# Antibody variants against Protein MIX23

The target is Protein MIX23 from Pterygota: MAALCLDFLGFQEALKKMRDVDDKIIYALNALPTESFKGQVNSESTCRDLYAKLQESHLARQESIRSCITISASNLKKLREKRETQPDDVDTDNQFRAEQRKLRVLQAELNVEDIIKDRSYKTFNERCRSYFHAGQ

The starting Fv, numbered sequentially along each chain, is: VH: QITLKESGPTLVKPTQTLTLTCTFSGFSLSISLMGPSWIRQPPGKALEWLALISLGGIQYNNPSLKSRLTVTKDTSKNQVVLTMTNMDPVDTATYYCARSLPLGQFDYWGQGTLVTVSS VL: DIQMTQSPSSLSTSVGDRVTITCRASQGIDKFLAWYQQKPGKAPKLLIYEASQLQSGVASRFSGSGSGTDFTFTISSLQPEDVATYFCQQWKDTALTFGQGTKLEIK

Predicted starting complex, target first:
């Protein structure tokens, strides 16, 4: 089993910490001023920078989650084969079920990333559409 | 730009403890999904992985080196420290720090530091 | 530990030639293998990960293939700057191990 995803609790904590950074970025987007013309110029530059940070953070988390899914799926394939040839081995069965649970959690974490991405885009579009339009 | 730099003594005596520090630039240890790793290369020989420390602080060691290795992080200084006890002339090598990706490969390496173990 | 055996140990070919280096694992490692290039006095450089995926910024003449226990690294057309030692590395197990290396020279 590859060492990278062995610390599953540490991986989940890292995801939470990175998502907390996203929350701070969203807070900064919601605090953008709607004041003078000079405020509009600063708001456009700030919008561009904050949205870029949200995109980079999401892609980094998404790629890391997909990597651990790949490893977990490979481990499950091996454990399934071993379970079929050694059906009375309690350790193999426990390992298989534990790896199944890990994979389900990882898939859920990937779905959470989609939700965060959608929320980040919605906030960016609502706060920044008059200054800058992402994706166009 | 991401860079890594090893620092520490270049000469130690047998039985002494080696302490090496890796300093990261352009990359934060506090909010990374990646763990730093230590690798060594004896002159003219293959690379040998020593240890990795995860973001959660879990240390994974090369089992052939048993409990000689300790790896710690100081996220406030963006540094990782390797401690290797009971040094022997066979431990003479270039010591590298590297960044471990989730798939287990090392994408950024320091320049390495040669550590000579002799009386 | 999973032992990685590379062959050949050294290789001398001409510029423009196709170079093939093999790596064999003592047990199955799926696709959890990387290839590195190391020039004298320098740190290794990652070329290939996950057996066949080209690292960003690496020339397309480098490629890798294989799964399970047998892996191949290929340089499609050797260039003068490719003179180096090449290593495979498995990351399937917690005890990461490297091959002994293949020294590549130009005739």
């Amino acid at each position: 089993m590859a060492a990278l995803c062995l610390d599953f609790l540490g991986f989940q904590e890292a995801l939470k910490k990175m998502r907390d950074v996203d929350d701070k970025i969203i807070y900064a987007l919601n605090a953008l001023p709607t004041e003078s013309f000079k405020g509009q110029v600063n708001s456009e530059s700030t919008c561009r920078d904050l949205y870029a940070k949200l995109q980079e953070s999401h892609l980094a988390r998404q790629e890391s989650i997909r990597s651990c899914i790949t490893i977990s799926a490979s481990n499950l394939k091996k454990l399934r084969e071993k379970r079929e040839t050694q059906p009375d081995d309690v350790d193999t069965d426990n390992q298989f079920r534990a790896e199944q649970r890990k994979l389900r959690v990882l898939q859920a974490e990937l779905n959470v990333e989609d939700i965060i991405k959608d929320r980040s885009y919605k906030t960016f579009n609502e706060r920044c559409r008059s200054y800058f339009h992402a994706g166009q | 730009q991401i860079t890594l730099k090893e620092s520490g003594p270049t000469l130690v005596k047998p039985t002494q403890t080696l302490t090496l520090t890796c300093t990261f630039s352009g990359f934060s240890l506090s909010i990374s999904l990646m763990g730093p790793s230590w690798i060594r290369q004896p002159p003219g020989k293959a690379l040998e992985w020593l240890a990795l420390i995860s973001l959660g602080g879990i240390q994974y060691n090369n089992p052939s080196l048993k409990s000689r290795l300790t790896v710690t992080k100081d996220t406030s200084k963006n540094q990782v420290v390797l401690t290797m006890t009971n040094m022997d002339p066979v431990d003479t090598a270039t010591y590298y720090c590297a960044r471990s990706l989730p798939l287990g490969q090392f994408d950024y390496w320091g320049q390495g530091t040669l550590v000579t173990v002799s009386s | 530990d999973i032992q990685m055996t590379q062959s050949p140990s050294s290789l001398s070919t001409s510029v423009g030639d196709r170079v093939t280096i093999t790596c064999r694992a003592s047990q199955g490692i799926d696709k959890f293998l990387a290839w590195y290039q190391q020039k004298p006095g320098k740190a290794p450089k990652l070329l290939i990960y996950e057996a066949s995926q080209l690292q960003s910024g690496v020339a397309s003449r480098f490629s890798g293939s294989g799964s399970g226990t047998d892996f191949t690294f290929t340089i499609s057309s050797l260039q003068p700057e490719d003179v180096a030692t090449y290593f495979c590395q498995q990351w399937k197990d917690t005890a990461l191990t490297f091959g002994q290396g293949t020294k590549l020279e130009i005739k």

Structures and outcomes alike are computed, and none has been measured at the bench.

## The heavy-chain loops and CDR-L3

Problem: What does H:L33T do in CDR-H1? (H: and L: mark the binder's heavy and light chains; target residues have no prefix.)

Solution: The variant is predicted to bind worse than its parent, the best design so far. H:L33 nestles against F11, A14, L15, M18, R61 and S64, whereas the threonine variant cannot be placed reliably. A shorter, more polar side chain probably fills this largely hydrophobic patch poorly.

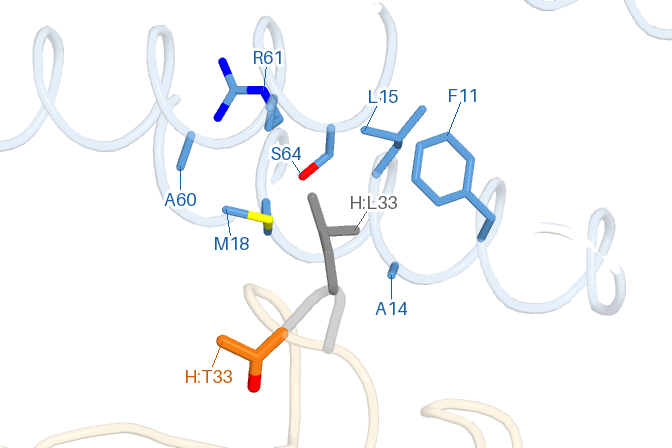
H:L33T overlaid on the parent's pose near F11, L15 and M18, with the old side chain gray, the new one orange and target residues blue. Dashes in these pictures mark polar contacts in a single prediction; the discussion ignores those that don't recur across predictions.

Problem: How does H:G104S in CDR-H3 fare?

Solution: It underperforms in silico. The glycine has no consistent target contact and the variant has no dependable pose, so contacts do not explain the loss. The loop may need glycine's small size or backbone freedom.

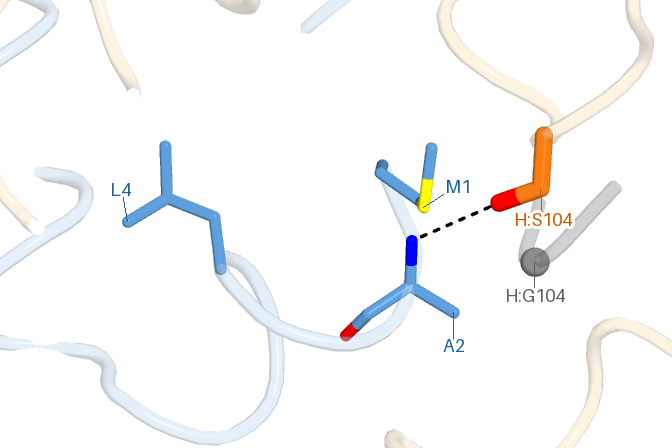
H:G104S with target residues M1, A2 and L4.

Problem: What follows from H:S54H in CDR-H2?

Solution: The change is predicted to be damaging. H:S54 rests against D7 and hydrogen-bonds to it, while with histidine the complex becomes uncertain. The ring may be too bulky for a spot where a small hydroxyl suits the aspartate.

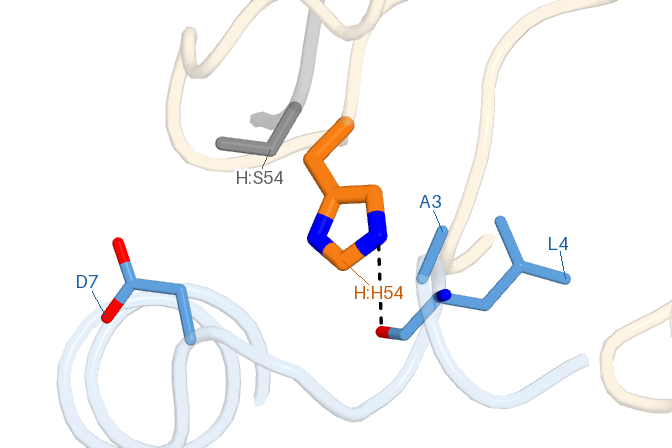
H:S54H with target residues A3, L4 and D7.

Problem: How does H:L103Y in CDR-H3 compare with the parent?

Solution: It scores below the parent. The leucine lies against S67 on a target helix, and no clear binding arrangement emerges with tyrosine. There may be too little room for a rigid aromatic ring.

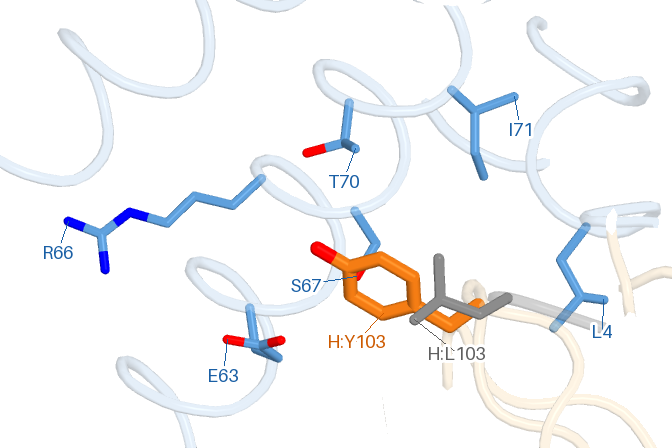
H:L103Y with target residues including S67, T70 and I71.

Problem: What is the effect of H:S30F in CDR-H1?

Solution: This variant is predicted to bind more weakly. The serine only grazes K17, and the phenylalanine variant's position is unresolved. So faint a contact explains little, though a large hydrophobic group may be ill suited to the edge of the site.

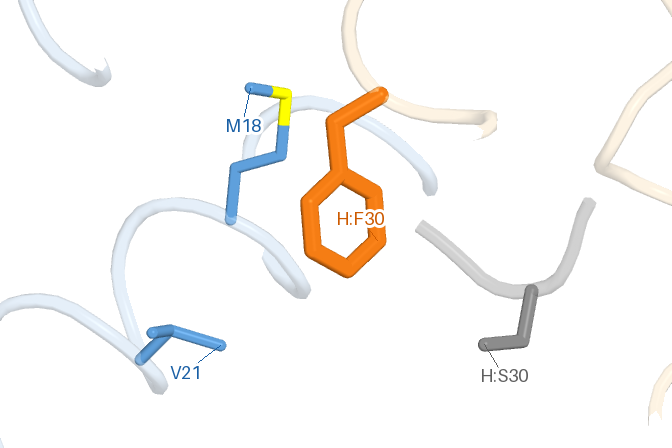
H:S30F overlaid on the parent's pose, with target residues M18 and V21.

Problem: What happens when H:Y60D in CDR-H2 is paired with L:T94I in CDR-L3?

Solution: The pair underperforms in silico. In the parent, H:Y60 leans on the target's L6 and L:T94 on A3; the variant gives no trustworthy pose. Trading an aromatic ring for a charge beside leucine could be costly, but neither change is tested alone.

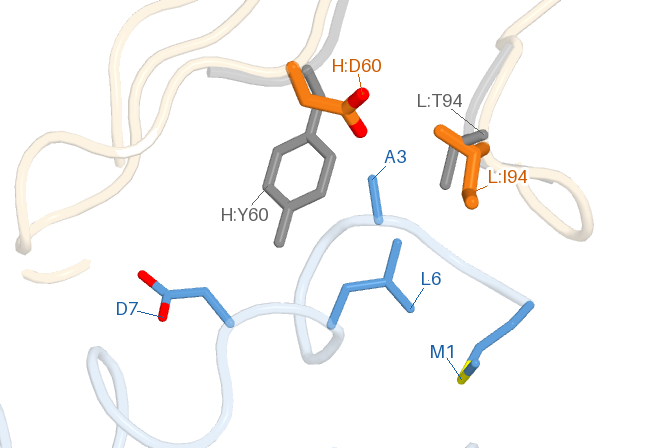
H:Y60D and L:T94I overlaid on the parent's pose, with target residues M1, A3, L6 and D7.

Problem: What does H:L103I do in CDR-H3?

Solution: It is predicted to bind worse. Leucine's contact with S67 again gives way to an uncertain complex. Since isoleucine matches leucine in size, bulk alone cannot explain both substitutions here, and leucine's particular shape seems to matter.

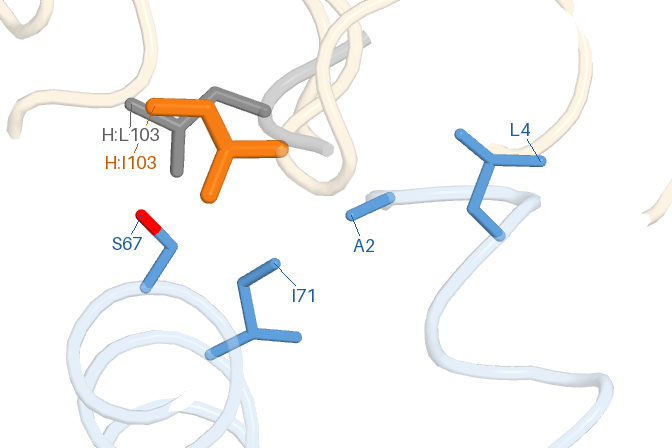
H:L103I with target residues A2, L4, S67 and I71.

Problem: How does H:S54K in CDR-H2 fare?

Solution: The variant scores below the parent, which is still the starting design. Serine hydrogen-bonds to D7, and although lysine could in principle pair with that acid, no reliable pose results. As with histidine, the likely difficulty is fitting a larger side chain.

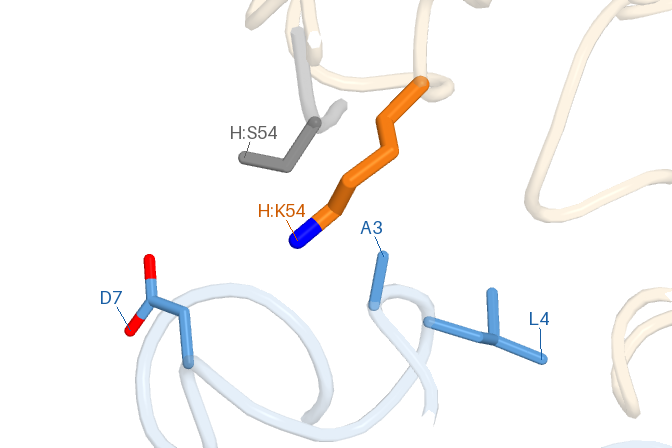
H:S54K with target residues A3, L4 and D7.

## The light-chain loops and CDR-H1

Problem: What is the effect of L:W91S in CDR-L3?

Solution: It is predicted to bind far more tightly and becomes the parent. The tryptophan presses against I71, whereas the serine makes a backbone-to-backbone hydrogen bond with M1. Elsewhere, H:I31 gains contact with M18 and V21, H:L55 meets G10, and L:K92 no longer sits close to the like charge of K78. Such scattered effects suggest that removing the large ring lets the whole Fv settle differently.

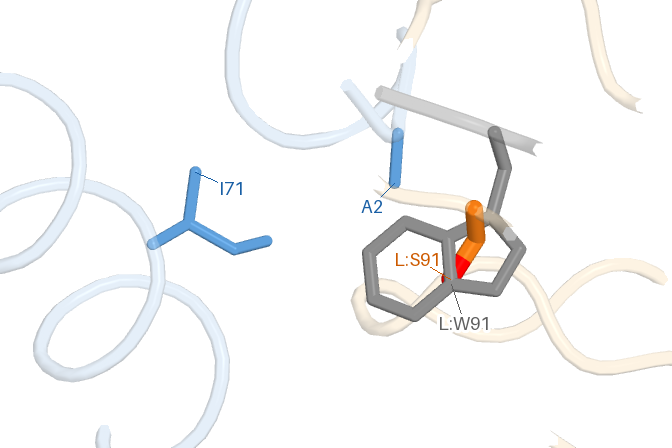
L:W91S with target residues A2 and I71.

Problem: What follows from H:M34Y in CDR-H1?

Solution: The variant outperforms the parent in silico, and the change is kept. Methionine brushes the target's L4, while tyrosine also reaches A60 and S64, all only lightly. The ring may fill spare space or steady the loop beside H:L33, but these faint contacts do not establish the cause.

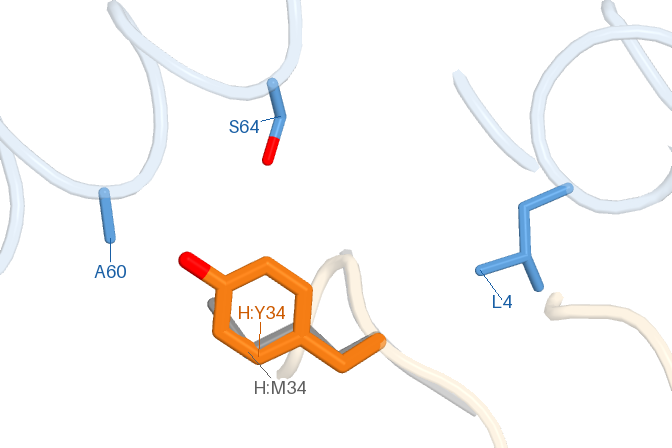
H:M34Y with target residues L4, A60 and S64.

Problem: What happens when L:Q53R in CDR-L2 is paired with L:K92D in CDR-L3?

Solution: Together they are predicted to be advantageous, and both carry forward. L:Q53 has no lasting target contact, but L:R53 forms a salt bridge with E63. L:K92 hydrogen-bonds to S74, whereas L:D92 forms a salt bridge with K78 and a backbone-to-backbone hydrogen bond with M1. Each new side chain faces an opposite charge, which plausibly explains the gain, though their shares cannot be separated.

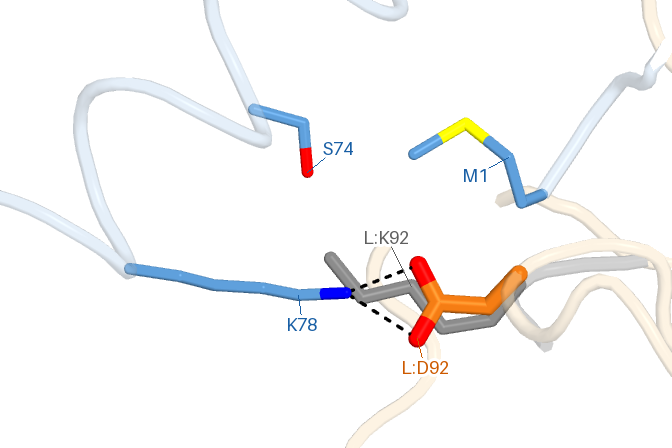
L:K92D with target residues M1, S74 and K78.

## Around the target's N-terminus

Problem: How do H:G56S in CDR-H2 and H:L101P in CDR-H3 fare together?

Solution: They score about level with the parent and are not kept. H:S56 retains glycine's backbone hydrogen bond to D7 and adds one through its side chain. Proline, like leucine, only skims the target's L4. Elsewhere, H:L55 trades A14 for G10, L:T94 meets M1, and L:E50 comes near the similarly charged E63. The gains and penalties may cancel.

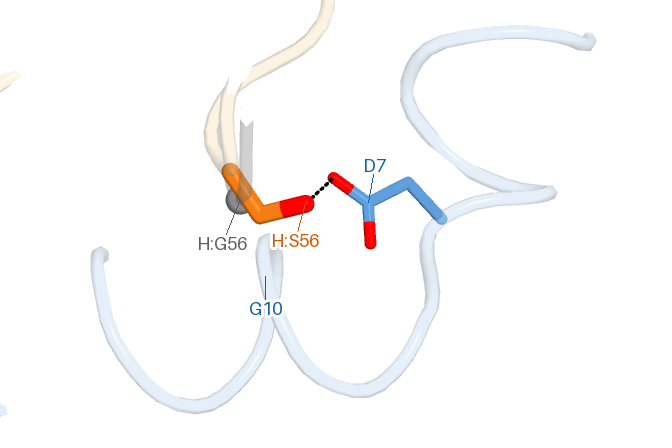
H:G56S with target residues D7 and G10.

Problem: What does L:S91A do in CDR-L3?

Solution: It is predicted to be tolerated, with no clear gain, so serine stays. The backbone hydrogen bond with M1 gives way to glancing contact with M1 and A2. This suggests that serine's advantage over tryptophan owes more to small size than to that bond or its hydroxyl.

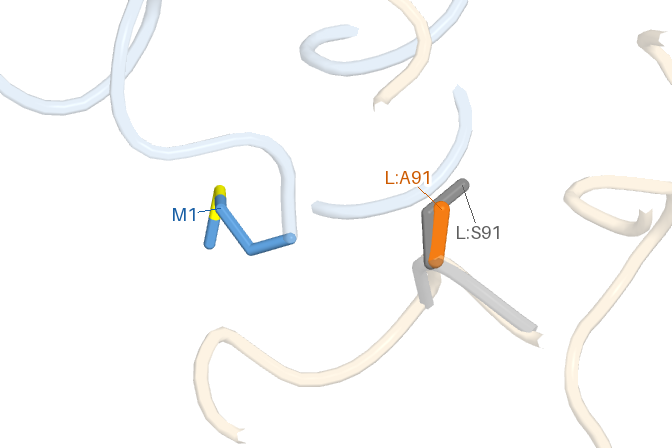
L:S91A with target residue M1.

Problem: What happens when L:S91A is paired with L:A95S, also in CDR-L3?

Solution: Predicted binding is essentially unchanged, and the parent stands. L:A91 again loses the hydrogen bond and only grazes M1. Neither L:A95 nor L:S95 engages the target steadily, which fits the neutral result.

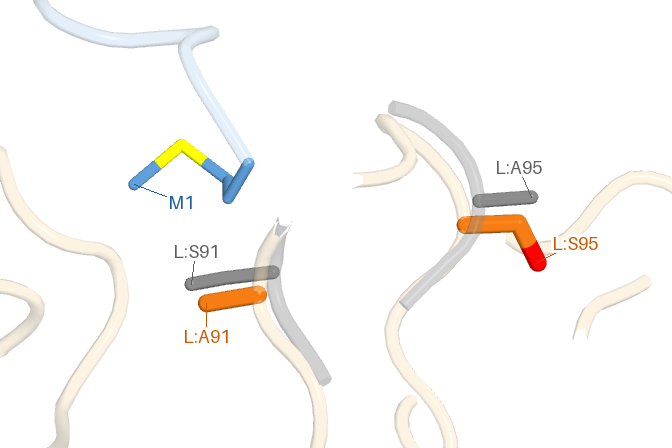
L:S91A and L:A95S with target residue M1.

## The whole interface

The best design carries H:M34Y, L:Q53R, L:W91S and L:K92D. It is predicted to bind far better than the start, with a confidently modelled interface.

Its sequence is: VH: QITLKESGPTLVKPTQTLTLTCTFSGFSLSISLYGPSWIRQPPGKALEWLALISLGGIQYNNPSLKSRLTVTKDTSKNQVVLTMTNMDPVDTATYYCARSLPLGQFDYWGQGTLVTVSS VL: DIQMTQSPSSLSTSVGDRVTITCRASQGIDKFLAWYQQKPGKAPKLLIYEASRLQSGVASRFSGSGSGTDFTFTISSLQPEDVATYFCQQSDDTALTFGQGTKLEIK

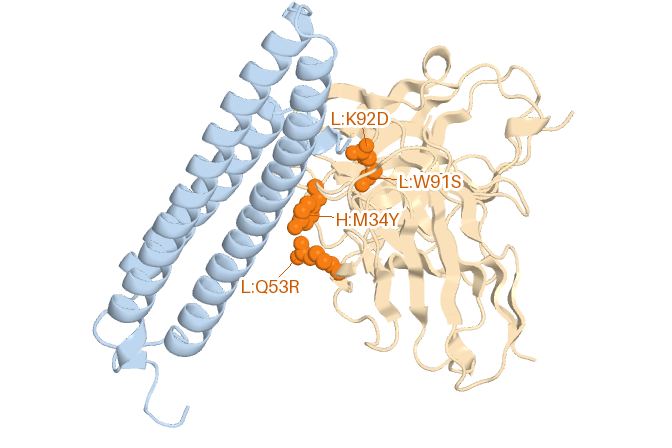
The final complex, with the target pale blue, the binder pale orange and side chains that differ from the start as orange spheres.

On the heavy chain, the predictions favor hydrophobic side chains against the target's helices: H:L33 on the patch around F11, L15 and M18, H:I31 on M18 and V21, and H:L55 on L4, F11 and A14. H:Y60 covers A3 and L6, H:P102 meets S64, and H:L103 lies against S67 and I71. Tyrosine is preferred to methionine at H:34. D7 suits small hydrogen-bonding partners, namely H:S54 and the backbone of H:G56.

On the light chain, they favor a small residue at L:91, with the CDR-L3 backbone hydrogen-bonding to M1. The aromatic L:F32 covers T70, I71 and S74, and L:D30 hydrogen-bonds to S74. Complementary charges are favored as a pair, with L:R53 facing E63 and L:D92 facing K78.

The predictions argue against tryptophan at L:91, large side chains at H:54, threonine at H:33, phenylalanine at H:30, tyrosine or isoleucine at H:103, serine at H:104, and H:Y60D combined with L:T94I.